An aspartate at the end of a strand, leading into a short loop of one glutamate and two alanines, is the landmark of this site on a dipeptidyl aminopeptidase from Paenibacillus. The binder is an antibody Fv, with each chain numbered sequentially. All structures and effects on binding described here come from computation rather than measurement.

Target: MECIVHFEVVHHGTDEIAKLRGLVMTPDKEKPTVDDMQEMLRMMGYEVHCTDEAALRFEPDRAGTDVEEIRIKKVDMGEEVYTPDMQLRAIAEQLMSKPNRSI

Starting design: VH: QVQLVQSGSELKKPGASVKVSCKASEYTFDDNAFNWVKQAPGQGFEWMGWINTITDKLTYAQGFTGRFVFSLDTSVSTAYLQISSLKAEDTATYYCANHESHYLNYWGQGTTVTVSS VL: DVVMTQTPPSLPVNPGEPASISCRSSQSFLNRRALNRLHWYLQKPGQSPQLLIYKLSNRASGVPDRFSGSGSGTDFTLKISWVEAEDVGVYFCSQGLKNPTTFGGGTKLEIK

Modelled complex:
Amino acid sequence: MECIVHFEVVHHGTDEIAKLRGLVMTPDKEKPTVDDMQEMLRMMGYEVHCTDEAALRFEPDRAGTDVEEIRIKKVDMGEEVYTPDMQLRAIAEQLMSKPNRSI
Amino acid sequence: QVQLVQSGSELKKPGASVKVSCKASEYTFDDNAFNWVKQAPGQGFEWMGWINTITDKLTYAQGFTGRFVFSLDTSVSTAYLQISSLKAEDTATYYCANHESHYLNYWGQGTTVTVSS
Amino acid sequence: DVVMTQTPPSLPVNPGEPASISCRSSQSFLNRRALNRLHWYLQKPGQSPQLLIYKLSNRASGVPDRFSGSGSGTDFTLKISWVEAEDVGVYFCSQGLKNPTTFGGGTKLEIK
Repeated sequence: MECIVHFEVVHHGTDEIAKLRGLVMTPDKEKPTVDDMQEMLRMMGYEVHCTDEAALRFEPDRAGTDVEEIRIKKVDMGEEVYTPDMQLRAIAEQLMSKPNRSI
Repeated sequence: QVQLVQSGSELKKPGASVKVSCKASEYTFDDNAFNWVKQAPGQGFEWMGWINTITDKLTYAQGFTGRFVFSLDTSVSTAYLQISSLKAEDTATYYCANHESHYLNYWGQGTTVTVSS
Repeated sequence: DVVMTQTPPSLPVNPGEPASISCRSSQSFLNRRALNRLHWYLQKPGQSPQLLIYKLSNRASGVPDRFSGSGSGTDFTLKISWVEAEDVGVYFCSQGLKNPTTFGGGTKLEIK
């Protein structure tokens, strides 16, 4: 089951908040876990861990990154996914091409 | 805009049960955790715990691990607090609140539960 | 549990005068991430609580600039530059540093 995860990336030294989407695959009708979201974020190039399970907040594993915090805001369990979303896939691909891609 | 609307106040006898509802506006139900907070008459706040709407994980504060049950009904955007085997010390106003980055951003109007014989 | 101790428990103030409310933590807030876990709430008479100051010093939406929060280590202060009649109520600090979330005992602000 495709789950569209809406999240925000907060960067040090700026008021701008990047609003992004990611994908989590779950067994039928199961809700994504904190571990699912952490794995999604790591596959997108963010090396983070959960610091607030109530609010689903993630912070970098290491100091010196440009990311301050990642905030999970909403999960769409496929109820409103219509229109083949080439824009979502294009955005996801752009995020995966960021300079801190893993080897 | 976040709005949390709670069920009406209740008068109960010792040993009864009560179920408090907290309905969120559609914009906020998938957002974060619902916290429950107790305020006894003339007292401060006691955090009771939370239930997360995205993961269904829940946590109870130490004093609330027994007779207190949090639940969700996502079809009606509603969180519930159930208190069983009511005692006089359960007389309080119970708030639901939206959890944001380590603080409680929006609060329901409160539900007063009065337990008297 | 982290204990939050507020002083004074009651604060009568004349309109137009400044007010200051102290909150002391049983554990030190050692860095900016920790300081972002200190918050203030106001409960006006007969109302539910409202967020007043979040992350130490940020005013919530609609909060006048006469309210300010500050502090470090274990000692935190909410200041009101001048008190108005609409400011009456009970002020609570809170910590999100460690589970469980805990609140100060409250400071009741009253007009003399």

That aspartate is the target's D52. At the start, heavy CDR-H3 contacts it, while CDR-H1 and CDR-H2 cover A54, A55 and L56, and light CDR-L1 reaches E59. Residues labelled heavy or light belong to the antibody. Each trial is compared with the baseline, the best design so far.

What does heavy D30N/I54V do?

Result: Predicted affinity barely moves. Heavy D30 only grazes the target's K73, and asparagine stays similarly peripheral. Valine, one carbon smaller than isoleucine, still rests against the target's L56 and V75, so that hydrophobic contact survives. The starting design remains the baseline.

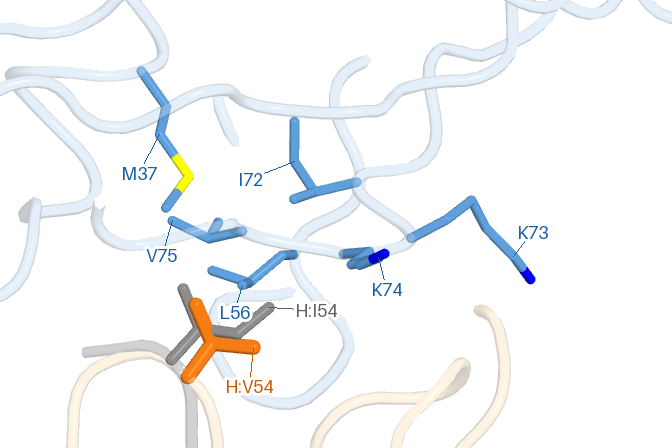
Heavy I54V near the target's L56 and V75, with the old side chain gray, the new one orange and target residues blue. Only one of the repeated predictions is pictured each time, with dashes for its possible hydrogen bonds; the text follows the consensus of the predictions, so the two can differ.

How does heavy D30E/N52R fare?

Result: The pair is expected to reduce affinity and is dropped. Heavy N52 hydrogen bonds to the backbone of the target's A54 and lies against L56, a close fit that a long arginine may not manage. The variant has no reliable pose, however, and D30E could also contribute.

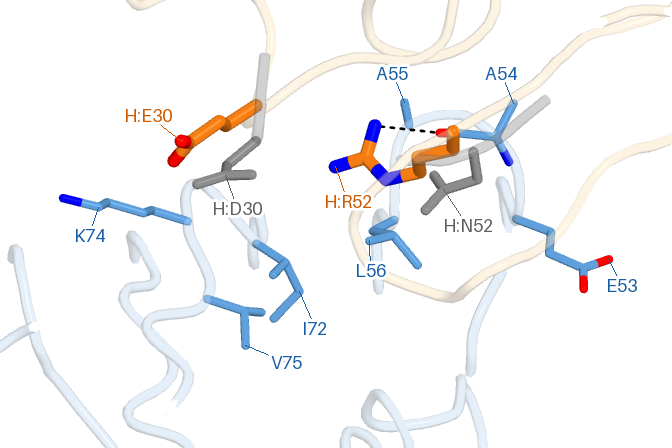
Heavy N52R and D30E with the target's E53, A54, A55 and L56.

What happens with heavy T55L and light R37Y?

Result: Predicted affinity is about the same, and the baseline stays. Leucine keeps threonine's contact with the target's L56 and exchanges T33 for P32 and M37. Light R37 gives up its salt bridge to E59, while tyrosine hydrogen bonds to the T51 backbone. Heavy E100 also loses its salt bridge to R57, so gains and losses may cancel.

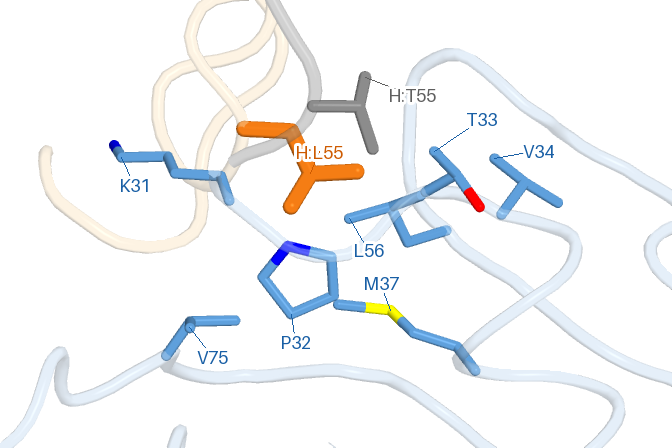
Heavy T55L among the target's P32, T33, M37 and L56.

What about heavy I54V/H102T?

Result: Predicted affinity falls, and the pair is set aside. Heavy H102 lies against the target's T51 and D52, with a backbone hydrogen bond to D52. The new pose is too uncertain to read, but I54V was tolerated alongside D30N, so suspicion falls on replacing the histidine ring with a small threonine.

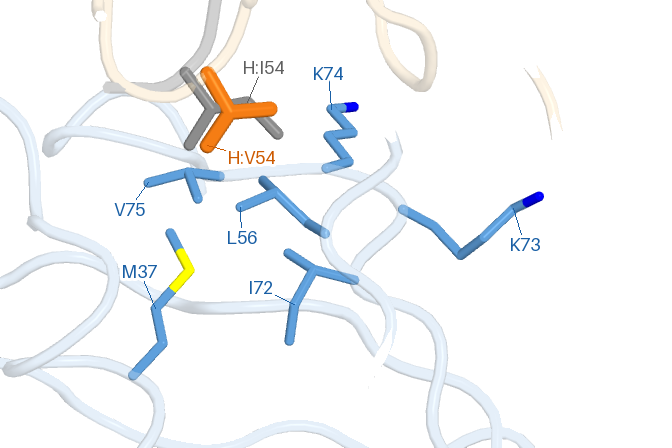
Heavy I54V beside the target's L56 and V75.

How does the interface respond to heavy D30T/H99S?

Result: Predicted affinity drops sharply, so neither is kept. Heavy H99 hydrogen bonds to the target's D52 and touches A54 and A55. Serine is probably too short to do the same, though no dependable pose confirms this and D30T may share the cost.

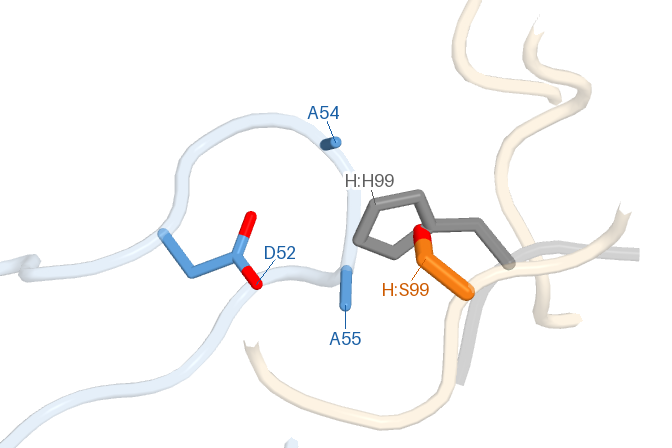
Heavy H99S with the target's D52, A54 and A55.

What follows from heavy N32F and light N99D?

Result: Expected affinity is essentially unchanged, as is the baseline. Heavy N32 rests on the target's A55, whereas phenylalanine finds no lasting contact. Light position 99 makes none as either asparagine or aspartate.

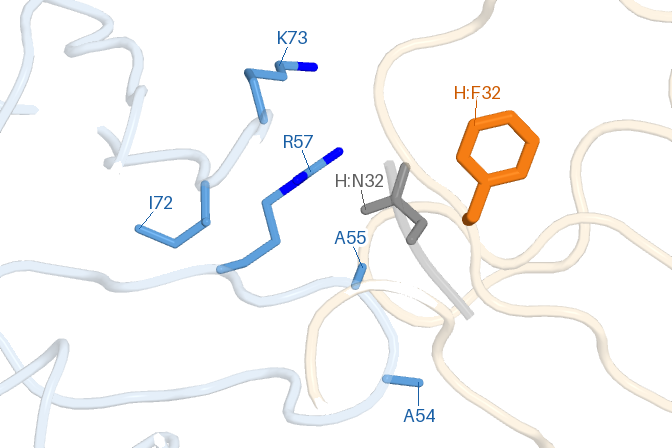
Heavy N32F near the target's A54, A55 and R57.

What is the effect of heavy D31N/H99R?

Result: The pair is expected to enhance affinity and becomes the baseline. Arginine replaces histidine's hydrogen bond to the target's D52 with a salt bridge and still touches A54. Its dependable positive charge suits an aspartate, making it the likelier contributor. Heavy D31 only brushed K73 and asparagine has no steady contact here, but the two effects cannot be separated.

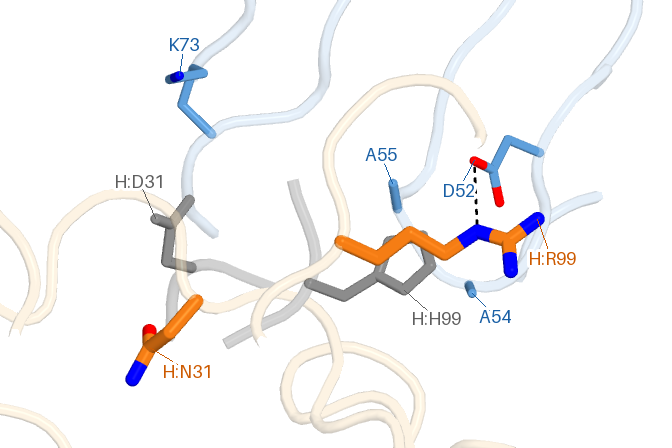
Heavy H99R and D31N with the target's D52, A54, A55 and K73.

Where does heavy T55V/D56V lead?

Result: Predicted affinity declines, and the pair is discarded. Heavy V55 keeps threonine's contact with the target's L56 and adds T33. Heavy V56 still touches K31 but cannot form the salt bridge that aspartate made. Losing that charge pair is the most plausible cost.

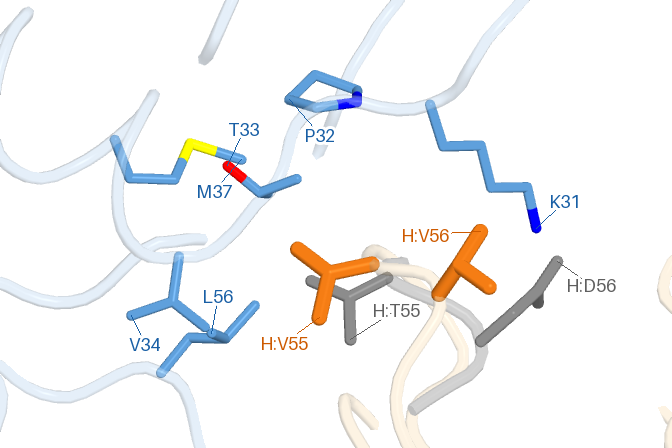
Heavy T55V and D56V beside the target's K31, T33 and L56.

How about heavy A33G/H102F?

Result: Predicted affinity holds level, and neither is carried forward. Without its methyl group, heavy position 33 hardly reaches the target's A54. Phenylalanine loses histidine's hydrogen bond to the T51 backbone, but covers T51 and D52 and retains the backbone bond to D52. Elsewhere, heavy N31 gains bonds to the A55 and K73 backbones while light R37 loses E59, so the tie may hide offsetting changes.

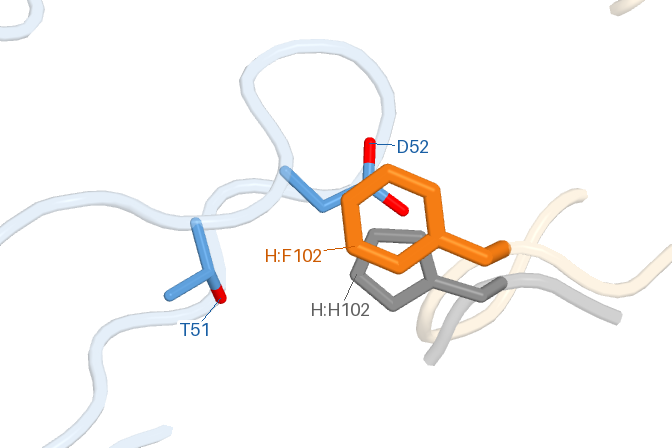
Heavy H102F with the target's T51 and D52.

What do heavy N32Y and light N99E do together?

Result: Predicted affinity rises sharply, and this is the new baseline. Neither position contacts the target steadily before or after, so direct contacts do not explain the gain. Nearby, heavy F29 now lies against the target's V75 and forms a backbone-to-backbone hydrogen bond with it, while heavy N31 bonds to the A55 backbone. Heavy R99 packs less against D52 but keeps its salt bridge.

The substitutions may help seat CDR-H1 indirectly, though neither can be credited alone. The similar pair heavy N32F and light N99D made little difference on the earlier baseline.

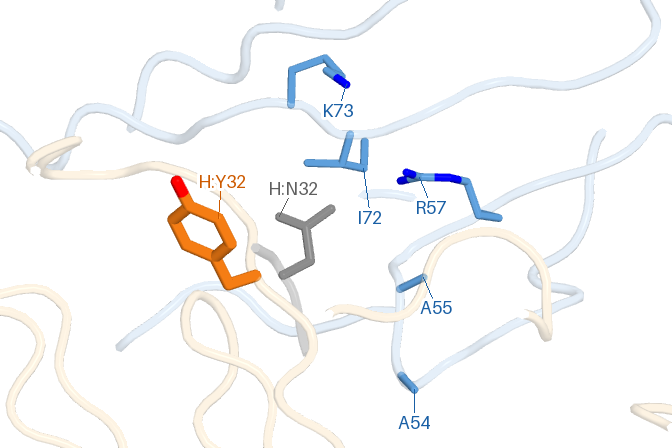
Heavy N32Y near the target's A55, I72 and K73.

What comes of heavy A33L/R99V?

Result: A large loss of affinity is predicted, and the baseline stands. Heavy A33 fits against the target's A54 and A55, where leucine may be too bulky. Valine cannot reproduce the salt bridge from heavy R99 to D52. Either could matter, and the modelled pose is too unreliable to say which.

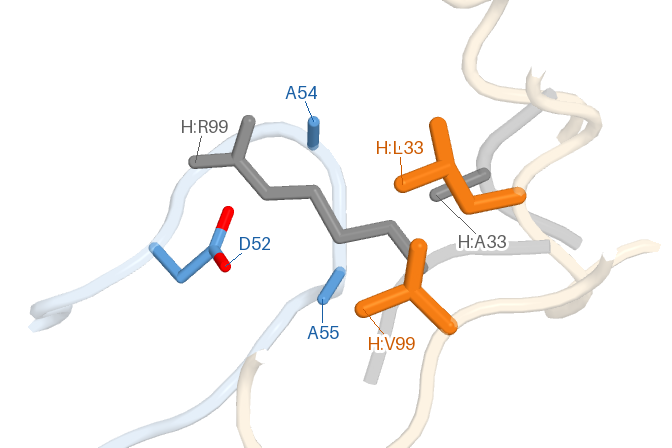
Heavy A33L and R99V with the target's D52, A54 and A55.

How do heavy F29E and light R37L compare?

Result: Predicted affinity stays about even, so the baseline is retained. Heavy F29 contacts the target's V75 and D76, while glutamate instead forms a salt bridge with K73, perhaps a fair exchange. Light R37 only skims T51 in this baseline, leaving leucine, which makes no steady contact, little to lose.

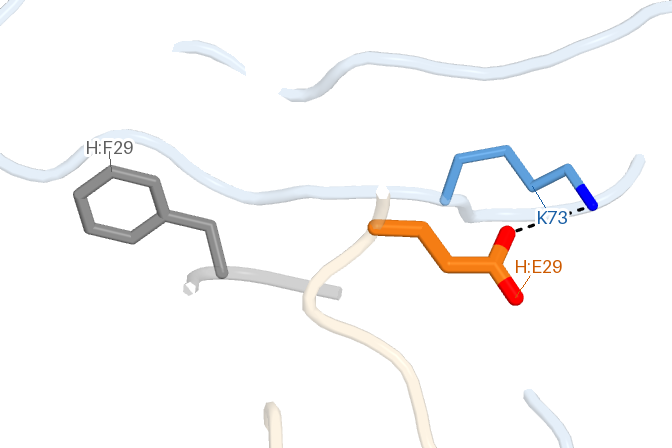
Heavy F29E beside the target's K73, with the old binder laid onto the new pose.

What happens with heavy N31W/H102Y?

Result: The pair is expected to reduce affinity greatly and is not kept. In the baseline, heavy N31 hydrogen bonds to the backbones of the target's A55, I72 and K73 and touches L56. Tryptophan keeps none of this, and heavy F29 also leaves V75. Tyrosine preserves histidine's bonds to T51 and D52, which points to the loss of the compact, polar asparagine as the main problem.

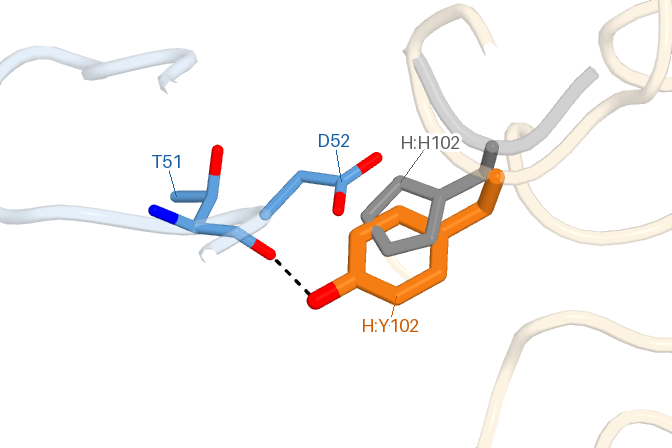
Heavy H102Y with the target's T51 and D52.

What does heavy D30R/S101F bring?

Result: Predicted affinity falls steeply, and the pair is dropped. Heavy S101 hydrogen bonds to the target's E69. Phenylalanine loses that bond and presses against D52, R57 and E59, charged neighbours that probably suit a nonpolar ring poorly. Heavy R30 only grazes K73, much as aspartate did, but brings positive charge toward a lysine. Heavy A33 also slips off A55.

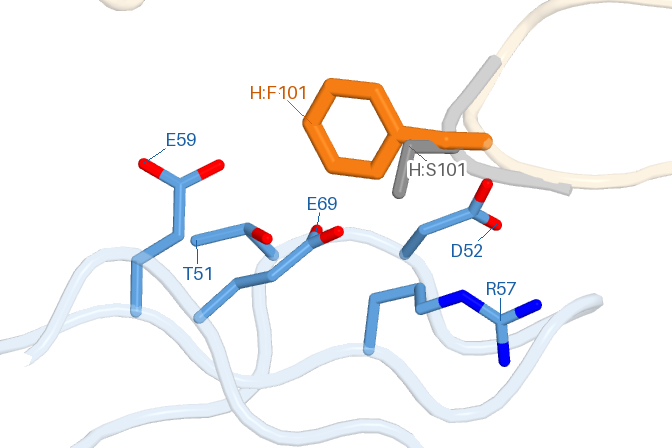
Heavy S101F among the target's D52, R57, E59 and E69.

How does the design respond to heavy T53E and light R37Y?

Result: Expected affinity goes down, and neither is adopted. Heavy T53 barely reaches the target's K31, and the glutamate variant gains a backbone hydrogen bond there but no salt bridge. Light Y37 remains marginal, like the arginine. Heavy F29 loses its hold on V75, but a tie accompanied that loss with F29E, so the contacts explain this decline only in part.

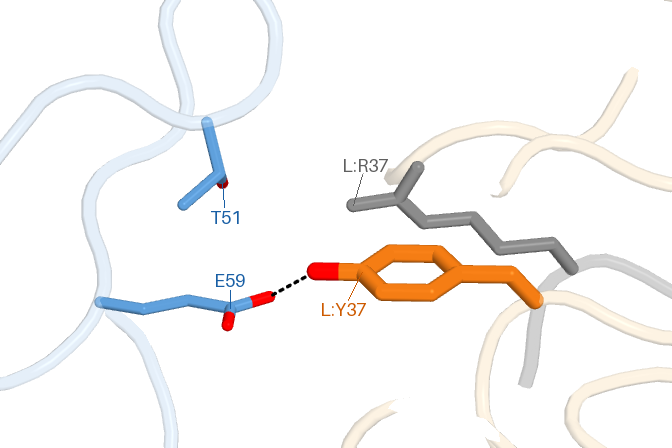
Light R37Y near the target's T51 and E59.

What about heavy S101R/H102S?

Result: Predicted affinity falls, and the baseline holds. Arginine replaces serine's hydrogen bond with salt bridges to the target's E59 and E69, though it also lies against the positive R57. Heavy S102 loses histidine's bonds to T51 and D52 and hardly touches D52. As with H102T, removing the ring may be the cost, here apparently outweighing the new charge pairs.

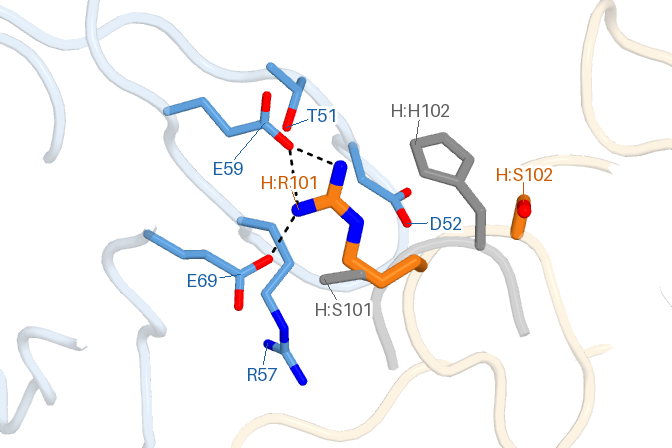
Heavy S101R and H102S with the target's T51, D52, R57, E59 and E69.

The best design carries heavy D31N/N32Y/H99R and light N99E. Its modelled interface is confident, and its predicted affinity is far above that of the start.

Final design: VH: QVQLVQSGSELKKPGASVKVSCKASEYTFDNYAFNWVKQAPGQGFEWMGWINTITDKLTYAQGFTGRFVFSLDTSVSTAYLQISSLKAEDTATYYCANRESHYLNYWGQGTTVTVSS VL: DVVMTQTPPSLPVNPGEPASISCRSSQSFLNRRALNRLHWYLQKPGQSPQLLIYKLSNRASGVPDRFSGSGSGTDFTLKISWVEAEDVGVYFCSQGLKEPTTFGGGTKLEIK

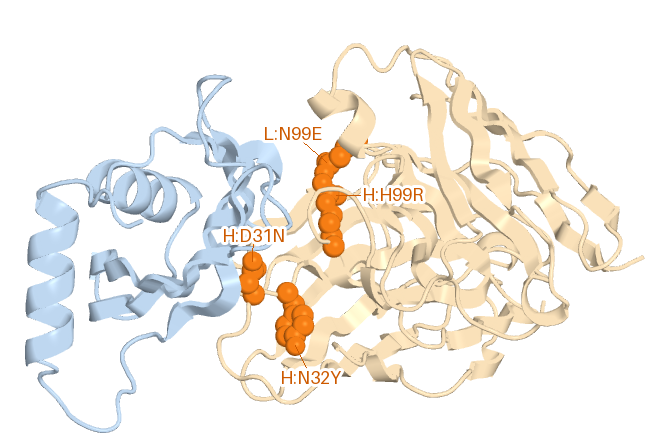
The whole final complex, with the target pale blue, the binder pale orange and side chains that differ from the start as orange spheres.

The predictions favor a binder built around the target's D52 to L56 stretch. At D52, that means a positive arginine at heavy 99 and a ring at heavy 102, where histidine and phenylalanine both appear acceptable. Along A54 and A55, it means compact side chains: alanine at heavy 33, and asparagines at heavy 31 and 52 that bond to the target's backbone. Heavy Y32 and light E99 are favored as a pair, despite making no steady contact.

Around that core, the best model places hydrophobic heavy I54 against L56 and V75, and heavy W50 against E53 and A54. It pairs heavy D56 with K31, heavy K57 with E53, heavy E100 with R57 and light R33 with E59, while the small, polar heavy S101 bonds to E69. Heavy 29 and light 37 appear more flexible in what they accept.

Because substitutions came in pairs, the warnings are inferences. The predictions disfavor bulk at heavy 31, 33, 52 and 101, short side chains at heavy 99 and 102, and removing the negative charge at heavy 56.